Designing a minibinder against Corynebacterium deoxyribose-phosphate aldolase

The target is deoxyribose-phosphate aldolase from Corynebacterium.

Target sequence: MIPIVSGPEASVDKARELAAGGEGVCVPPTLLTALGQVPGPVVSWAGYPTGQHHSLIKASEARLAVQCGAGMVLVVPDPAAVVAGTSTALITELVTTREAVPHPASLALVLDTDLFAADVIARTAEHAQAAGFDAVVVKKETPQLALPTYVWDEANAGLLVR

Starting minibinder: QTAAERIEALGGFSPTQERIHRRAMRRAETLVEMERRRQRAETGGKDPEAEAEFERQAEAMRQFIALFVPFFFPGQ

However plausible they seem, all the structures and binding effects described here are computed predictions, not measurements.

1. The first variant combines Q39L, F54A and Q57F, and scores below the starting design, which remains the template for further mutations. In the binder's third helix, F54 lies against target T86 and T88, contacts that alanine cannot keep. F57 meets T88 as the glutamine did, and position 39 has no lasting contact in either form. Losing the ring at 54 is a plausible cause, although it is not tested alone.

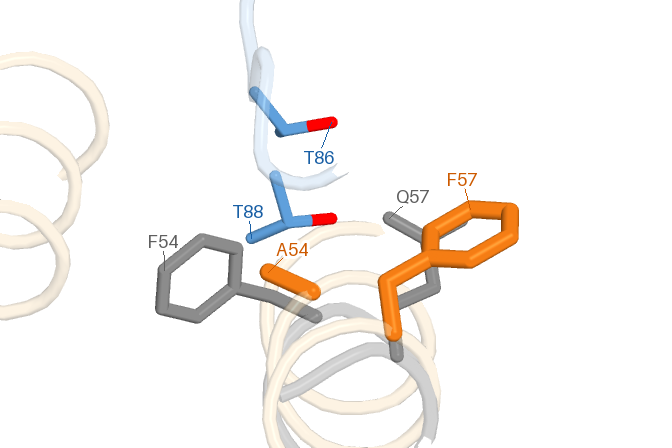
Binder mutations Q57F and F54A beside target T86 and T88, with old side chains in gray, new ones in orange and target residues in blue. These views use one predicted model apiece and draw its polar contacts as dashes; the text follows the consensus of the predictions, so the two can differ.

2. With R23N, L31D and F68E, predicted affinity is far lower, and the binder cannot be placed reliably. In the template, R23 forms a salt bridge with target E99, L31 rests on I91, H127, A130 and A131, and F68 covers T96, E99 and A100. The variant removes a charge pair and puts carboxylates, which are costly to bury, at two packing sites. Any of these could be responsible.

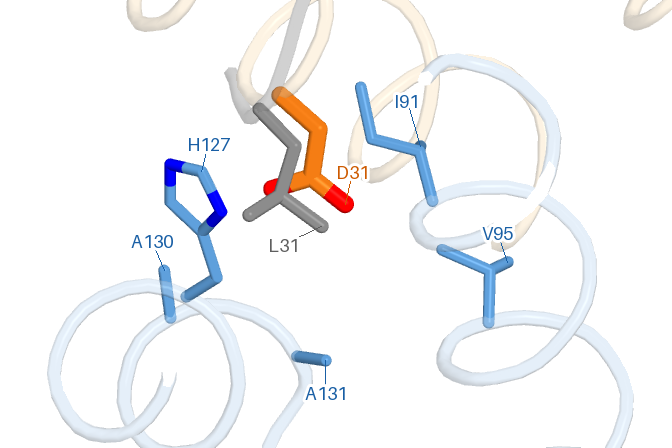
L31D superimposed on the template's pose, near target I91, V95, H127, A130 and A131.

3. I65G leaves the modelled interface about as good as before and is not retained. The isoleucine, in the third helix, only grazes target V95 and T96, and glycine has no stable contact. This side chain apparently contributes little to the present template.

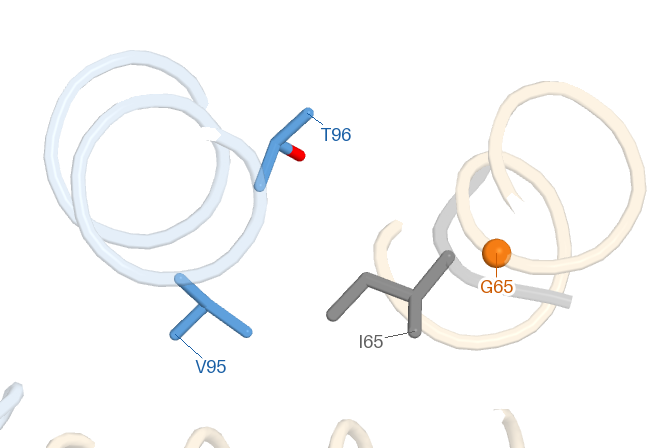
I65G next to target V95 and T96.

4. A variant carrying A28F, A58V and Q63E scores level with the template, which stays in place. In the second helix, F28 turns alanine's marginal contact with target I91 and V95 into real packing. V58 still only brushes T88, and position 63 remains clear of the target. Binder M61 loses I91, however, while F64 and F68 lose T96, so the gain may be offset nearby.

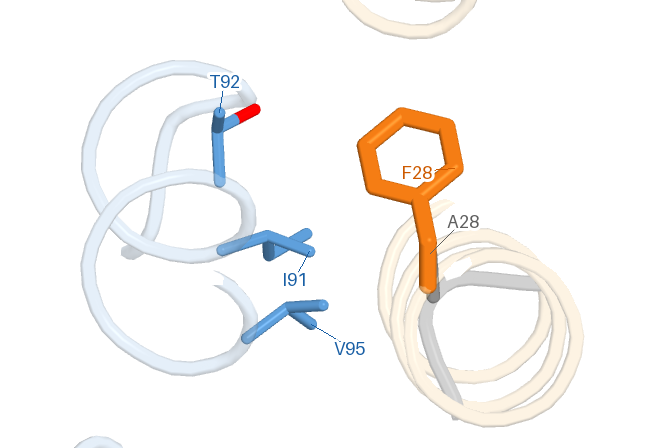
A28F with target I91, T92 and V95.

5. F64H is introduced alone, and the modelled interface deteriorates. The phenylalanine spans target H54, L56, T92 and T96, whereas histidine keeps only T92. In this template, the smaller and more polar ring appears to give up nonpolar contact without compensation. F64 stays.

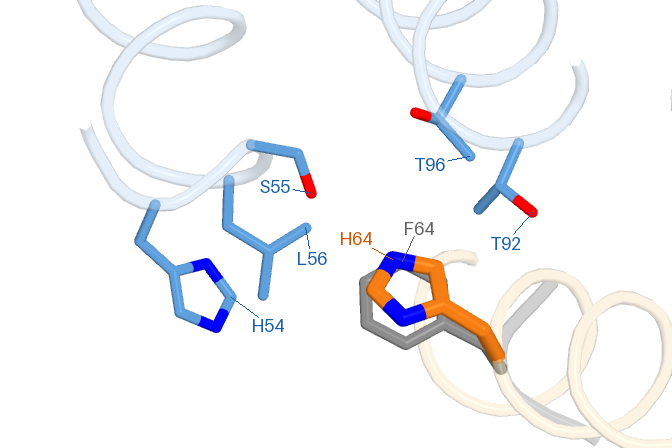
F64H among target H54, S55, L56, T92 and T96.

6. For F72A, predicted affinity is lower. F72, late in the third helix, fills a site lined by target L56, A59, S60, R63 and A100. Alanine trades this packing for a hydrogen bond from its backbone to R63, and the binder's F73 now leans on that arginine. These contacts seem a poor substitute for a buried ring, and the template is unchanged.

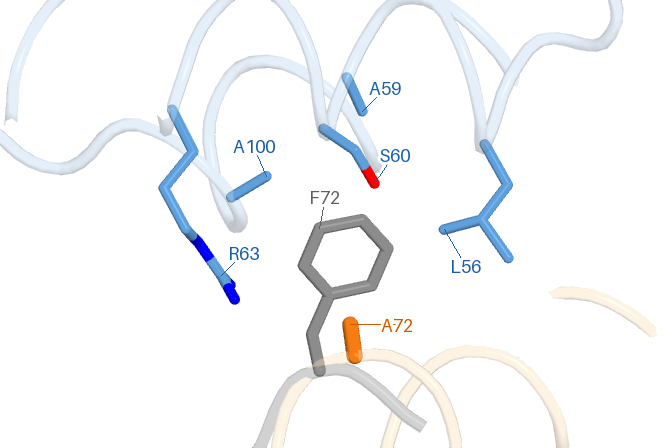
F72A surrounded by target L56, A59, S60, R63 and A100.

7. Q57K, P70F and P74K are made together, and the modelled interface improves. K57 lies against target T88 just as Q57 did, and neither 70 nor 74 holds a contact before or after. Elsewhere, binder I65 settles onto V95 while F54 and F64 lose some packing. The contacts offer no clear explanation. Replacing two prolines may ease the backbone around the end of the third helix, but no mutation is isolated. All three enter the template.

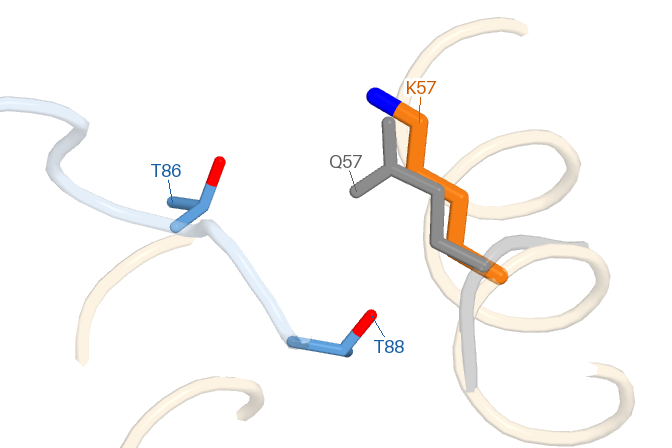
Q57K beside target T86 and T88.

8. The combination of R27H, A28I and F72N scores far below the new template and yields no dependable model of the complex. The binder's R27 had rested on target R98 and paired with E99, a role for which histidine is short and mostly uncharged. Asparagine puts a small polar group in place of the ring at 72, and isoleucine adds a branched side chain near I91 and V95. The damage cannot be divided among them.

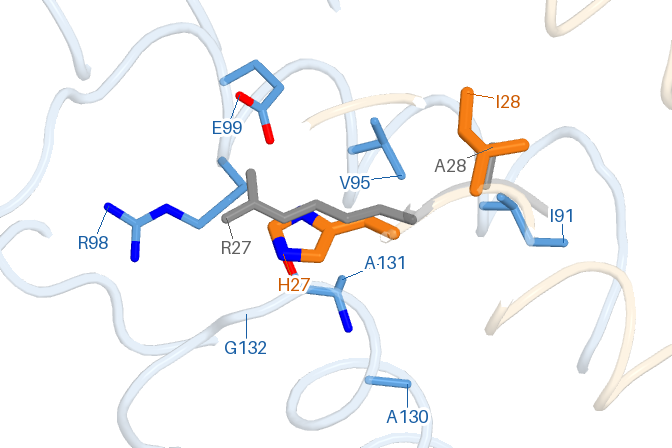
R27H and A28I near target I91, V95, R98, E99, A130 and A131.

9. A28E alone makes predicted affinity far lower, again leaving the binder's placement uncertain. The template's alanine sits at the edge of contact with target I91 and V95. Since phenylalanine was accommodated here in variant 4, the likely problem is charge more than size: these hydrophobic residues offer a carboxylate no partner to replace water. A28 is kept.

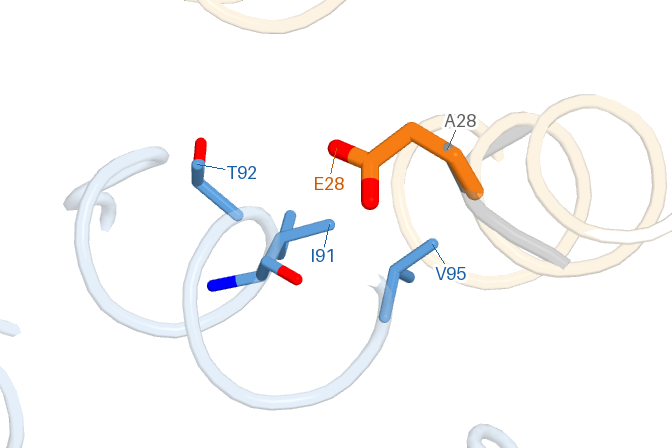
A28E overlaid on the template's pose, with target I91, T92 and V95.

10. When L31T, A58E and F72M are combined, the modelled interface deteriorates sharply, and the variant is dropped. T31 keeps target I91 but loses H127, A130 and A131. E58 gives up a faint contact with T88, and M72 preserves the phenylalanine's neighbours except R63. The binder's R27 also loses R98 and its salt bridge to E99. That indirect loss may matter, but the contribution of each mutation is unresolved.

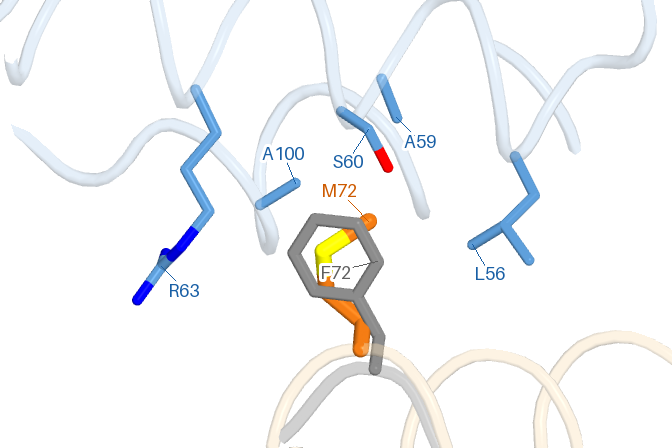
F72M with target L56, A59, S60, R63 and A100.

11. The single mutation R27Y scores below the template. Tyrosine lies against target A131, abandoning both the packing on R98 and the salt bridge with E99. A long, positively charged side chain appears to suit this position better than a neutral ring, which also fits variant 8. Arginine stays.

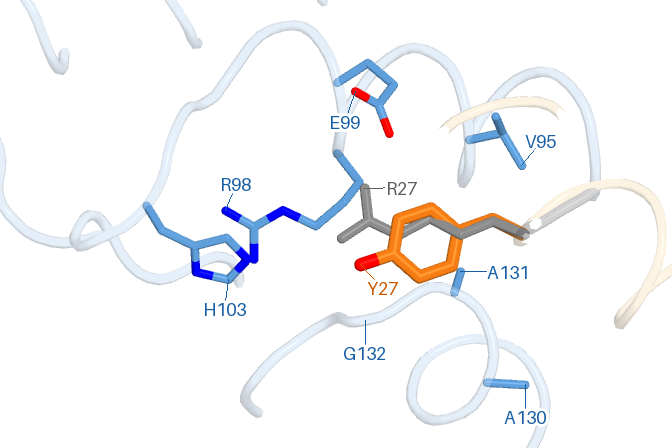
R27Y near target V95, R98, E99, H103, A130 and A131.

12. With A28F, P48E and M61A, predicted affinity is essentially unchanged, and none is carried forward. F28 gains packing on target I91, while shortening M61 removes its hold on T88, I91 and T92, leaving only a trace of contact with T92. Position 48 is away from the target. Either the added ring makes up for the methionine or neither matters much.

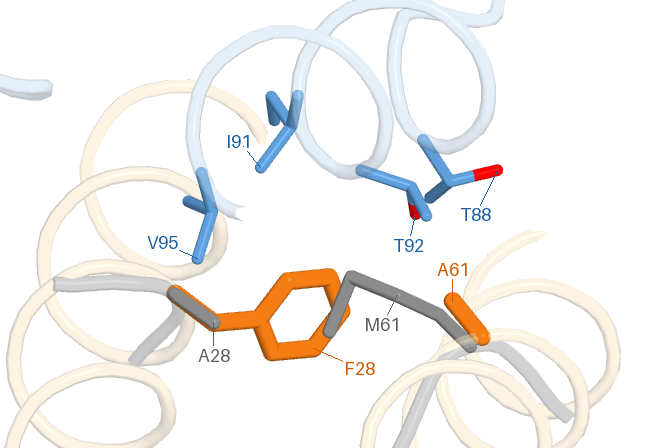
M61A and A28F facing target T88, I91, T92 and V95.

13. F72L causes the modelled interface to deteriorate. Leucine reaches only target A100, leaving L56, A59, S60 and R63 without their partner. Taken with F72A, this suggests that hydrophobicity alone is insufficient and that the site favors the length and breadth of the phenyl ring. The template keeps F72.

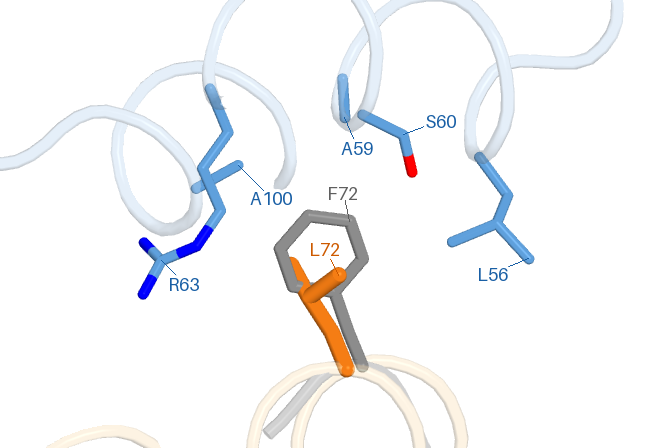
F72L at the site formed by target L56, A59, S60, R63 and A100.

14. The M61I variant scores about the same as the template and is set aside. Isoleucine meets the same target residues as methionine, T88, I91 and T92. One aliphatic side chain seems able to stand in for the other here.

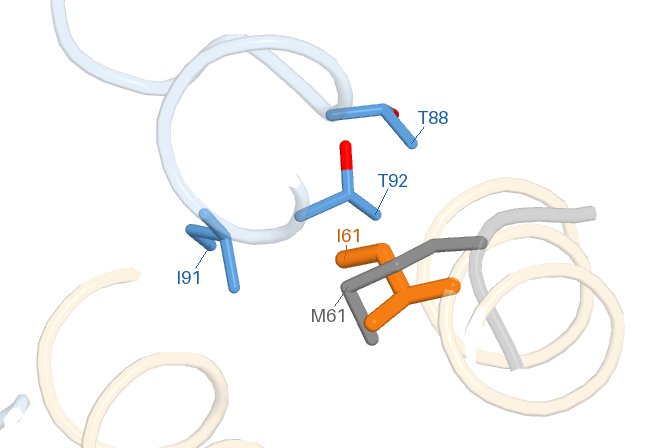
M61I against target T88, I91 and T92.

15. For L31G, predicted affinity is higher. Leucine's packing on target I91, H127, A130 and A131 dwindles to a light touch on the first two, but its neighbours in the second helix gain. Binder T30 meets A130, which M34 releases, and R27 packs against A131 and hydrogen-bonds to its backbone. Removing the side chain may let the helix seat differently, something aspartate and threonine might not allow. The leucine contacts lost in variants 2 and 10 therefore need not explain those results. G31 joins the template.

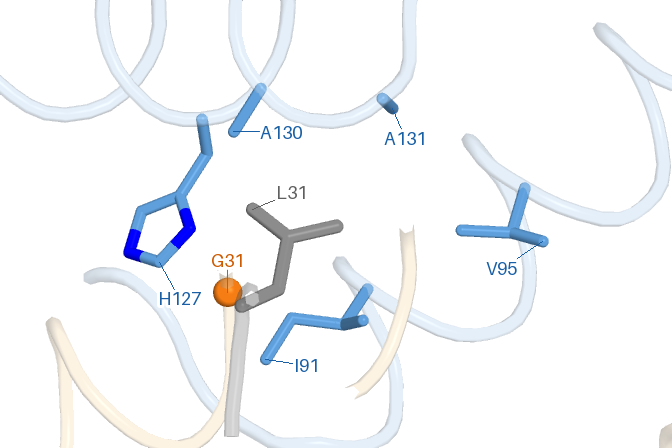
L31G opposite target I91, V95, H127, A130 and A131.

16. Together, V32I, M61A and F64H score above the template, and all three are adopted. I32, like valine, only skims target I91. A61 touches T88 in place of methionine's I91 and T92, and H64 keeps T92 while losing L56 and T96. Meanwhile, binder I65 packs on T92 and V95, and E35 hydrogen-bonds to the backbone of S87. R27 loses its hydrogen bond to A131 but escapes the like charge of R98. Because F64H alone was unfavorable in an earlier template, its effect seems to depend on context. Smaller residues at 31, 61 and 64 may jointly permit a different fit, though no single mutation can be credited.

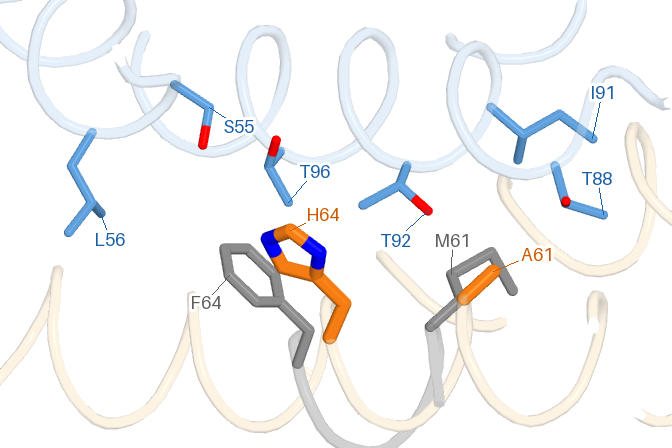
F64H and M61A with target S55, L56, T88, I91, T92 and T96.

17. Q63E makes no appreciable difference to predicted affinity and is not kept. Neither side chain at this third-helix position engages the target, which probably explains why an added negative charge is tolerated here, unlike at binder position 28.

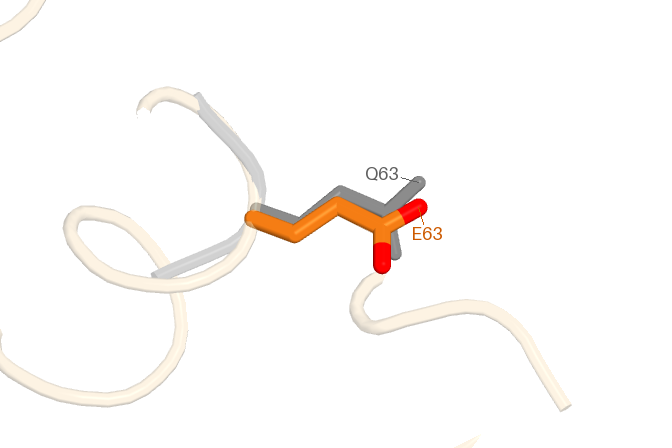
Q63E, with no target residue close enough to be drawn.

18. After E42A, the modelled interface is neither better nor worse, and the template stands. Position 42, in the second helix, has no persistent target contact with either residue. Binder Q39 gains a hydrogen bond to the backbone of target G85, without evident benefit.

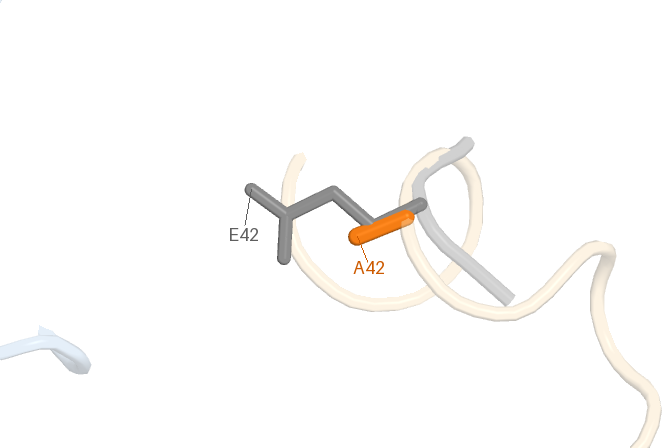
E42A, with no part of the target near enough to show.

19. Q1P scores on a par with the template and is left out. The binder's first residue lies in a loop and makes no sustained contact as glutamine or proline, so the interface presumably has little to gain or lose there.

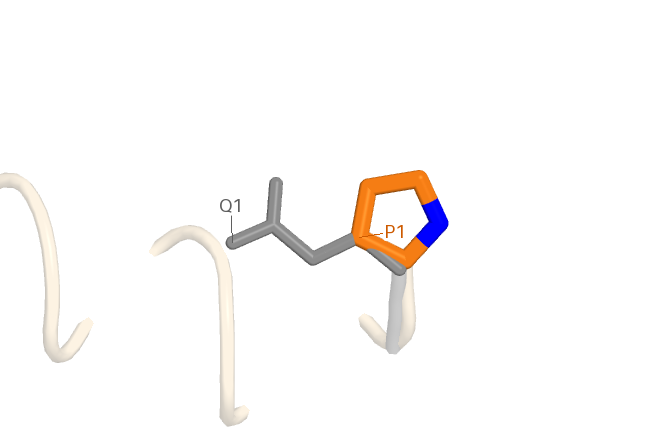
Q1P, with no target residue within drawing range.

The best design overall is variant 16, which carries L31G, V32I, Q57K, M61A, F64H, P70F and P74K. It scores far above the starting design, and its interface is modelled with confidence.

Final minibinder: QTAAERIEALGGFSPTQERIHRRAMRRAETGIEMERRRQRAETGGKDPEAEAEFERKAEAARQHIALFVFFFFKGQ

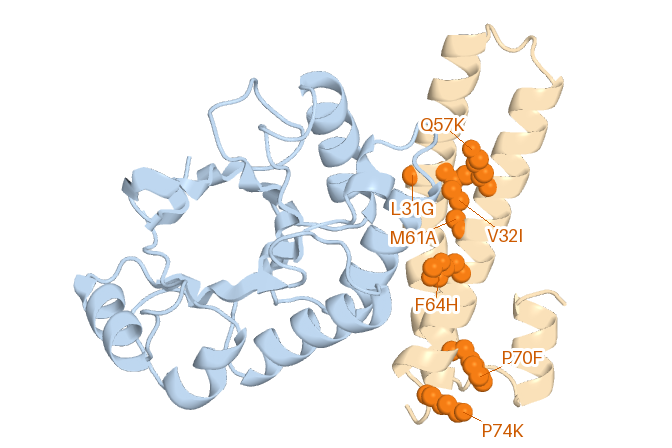
The final complex, with the target in pale blue, the binder in pale orange and side chains that differ from the start as orange spheres.

Against this target, the predictions favor two helices with a few well-matched anchors. The best supported are phenylalanine at binder position 72, filling the site between target L56, A59, S60, R63 and A100, and arginine at 27, paired with target E99. Binder R23 forms a second salt bridge to E99, F68 covers L56, A59 and T96, and F54 rests on T86, although these three were changed only in combinations. In the final model, binder E35 and R38 add hydrogen bonds to the target's loop from G85 to S87, and I65 lies on T92 and V95.

Between the anchors, more bulk is not necessarily better. The predictions favor glycine at binder position 31 and accept alanine at 61 and histidine at 64 when these come together with I32. They argue against a carboxylate at 28, facing target I91 and V95, against smaller side chains at 72, and against giving up the positive charge at 27. Mutations at binder positions 1, 42 and 63, which stay clear of the target, leave predicted affinity about where it was.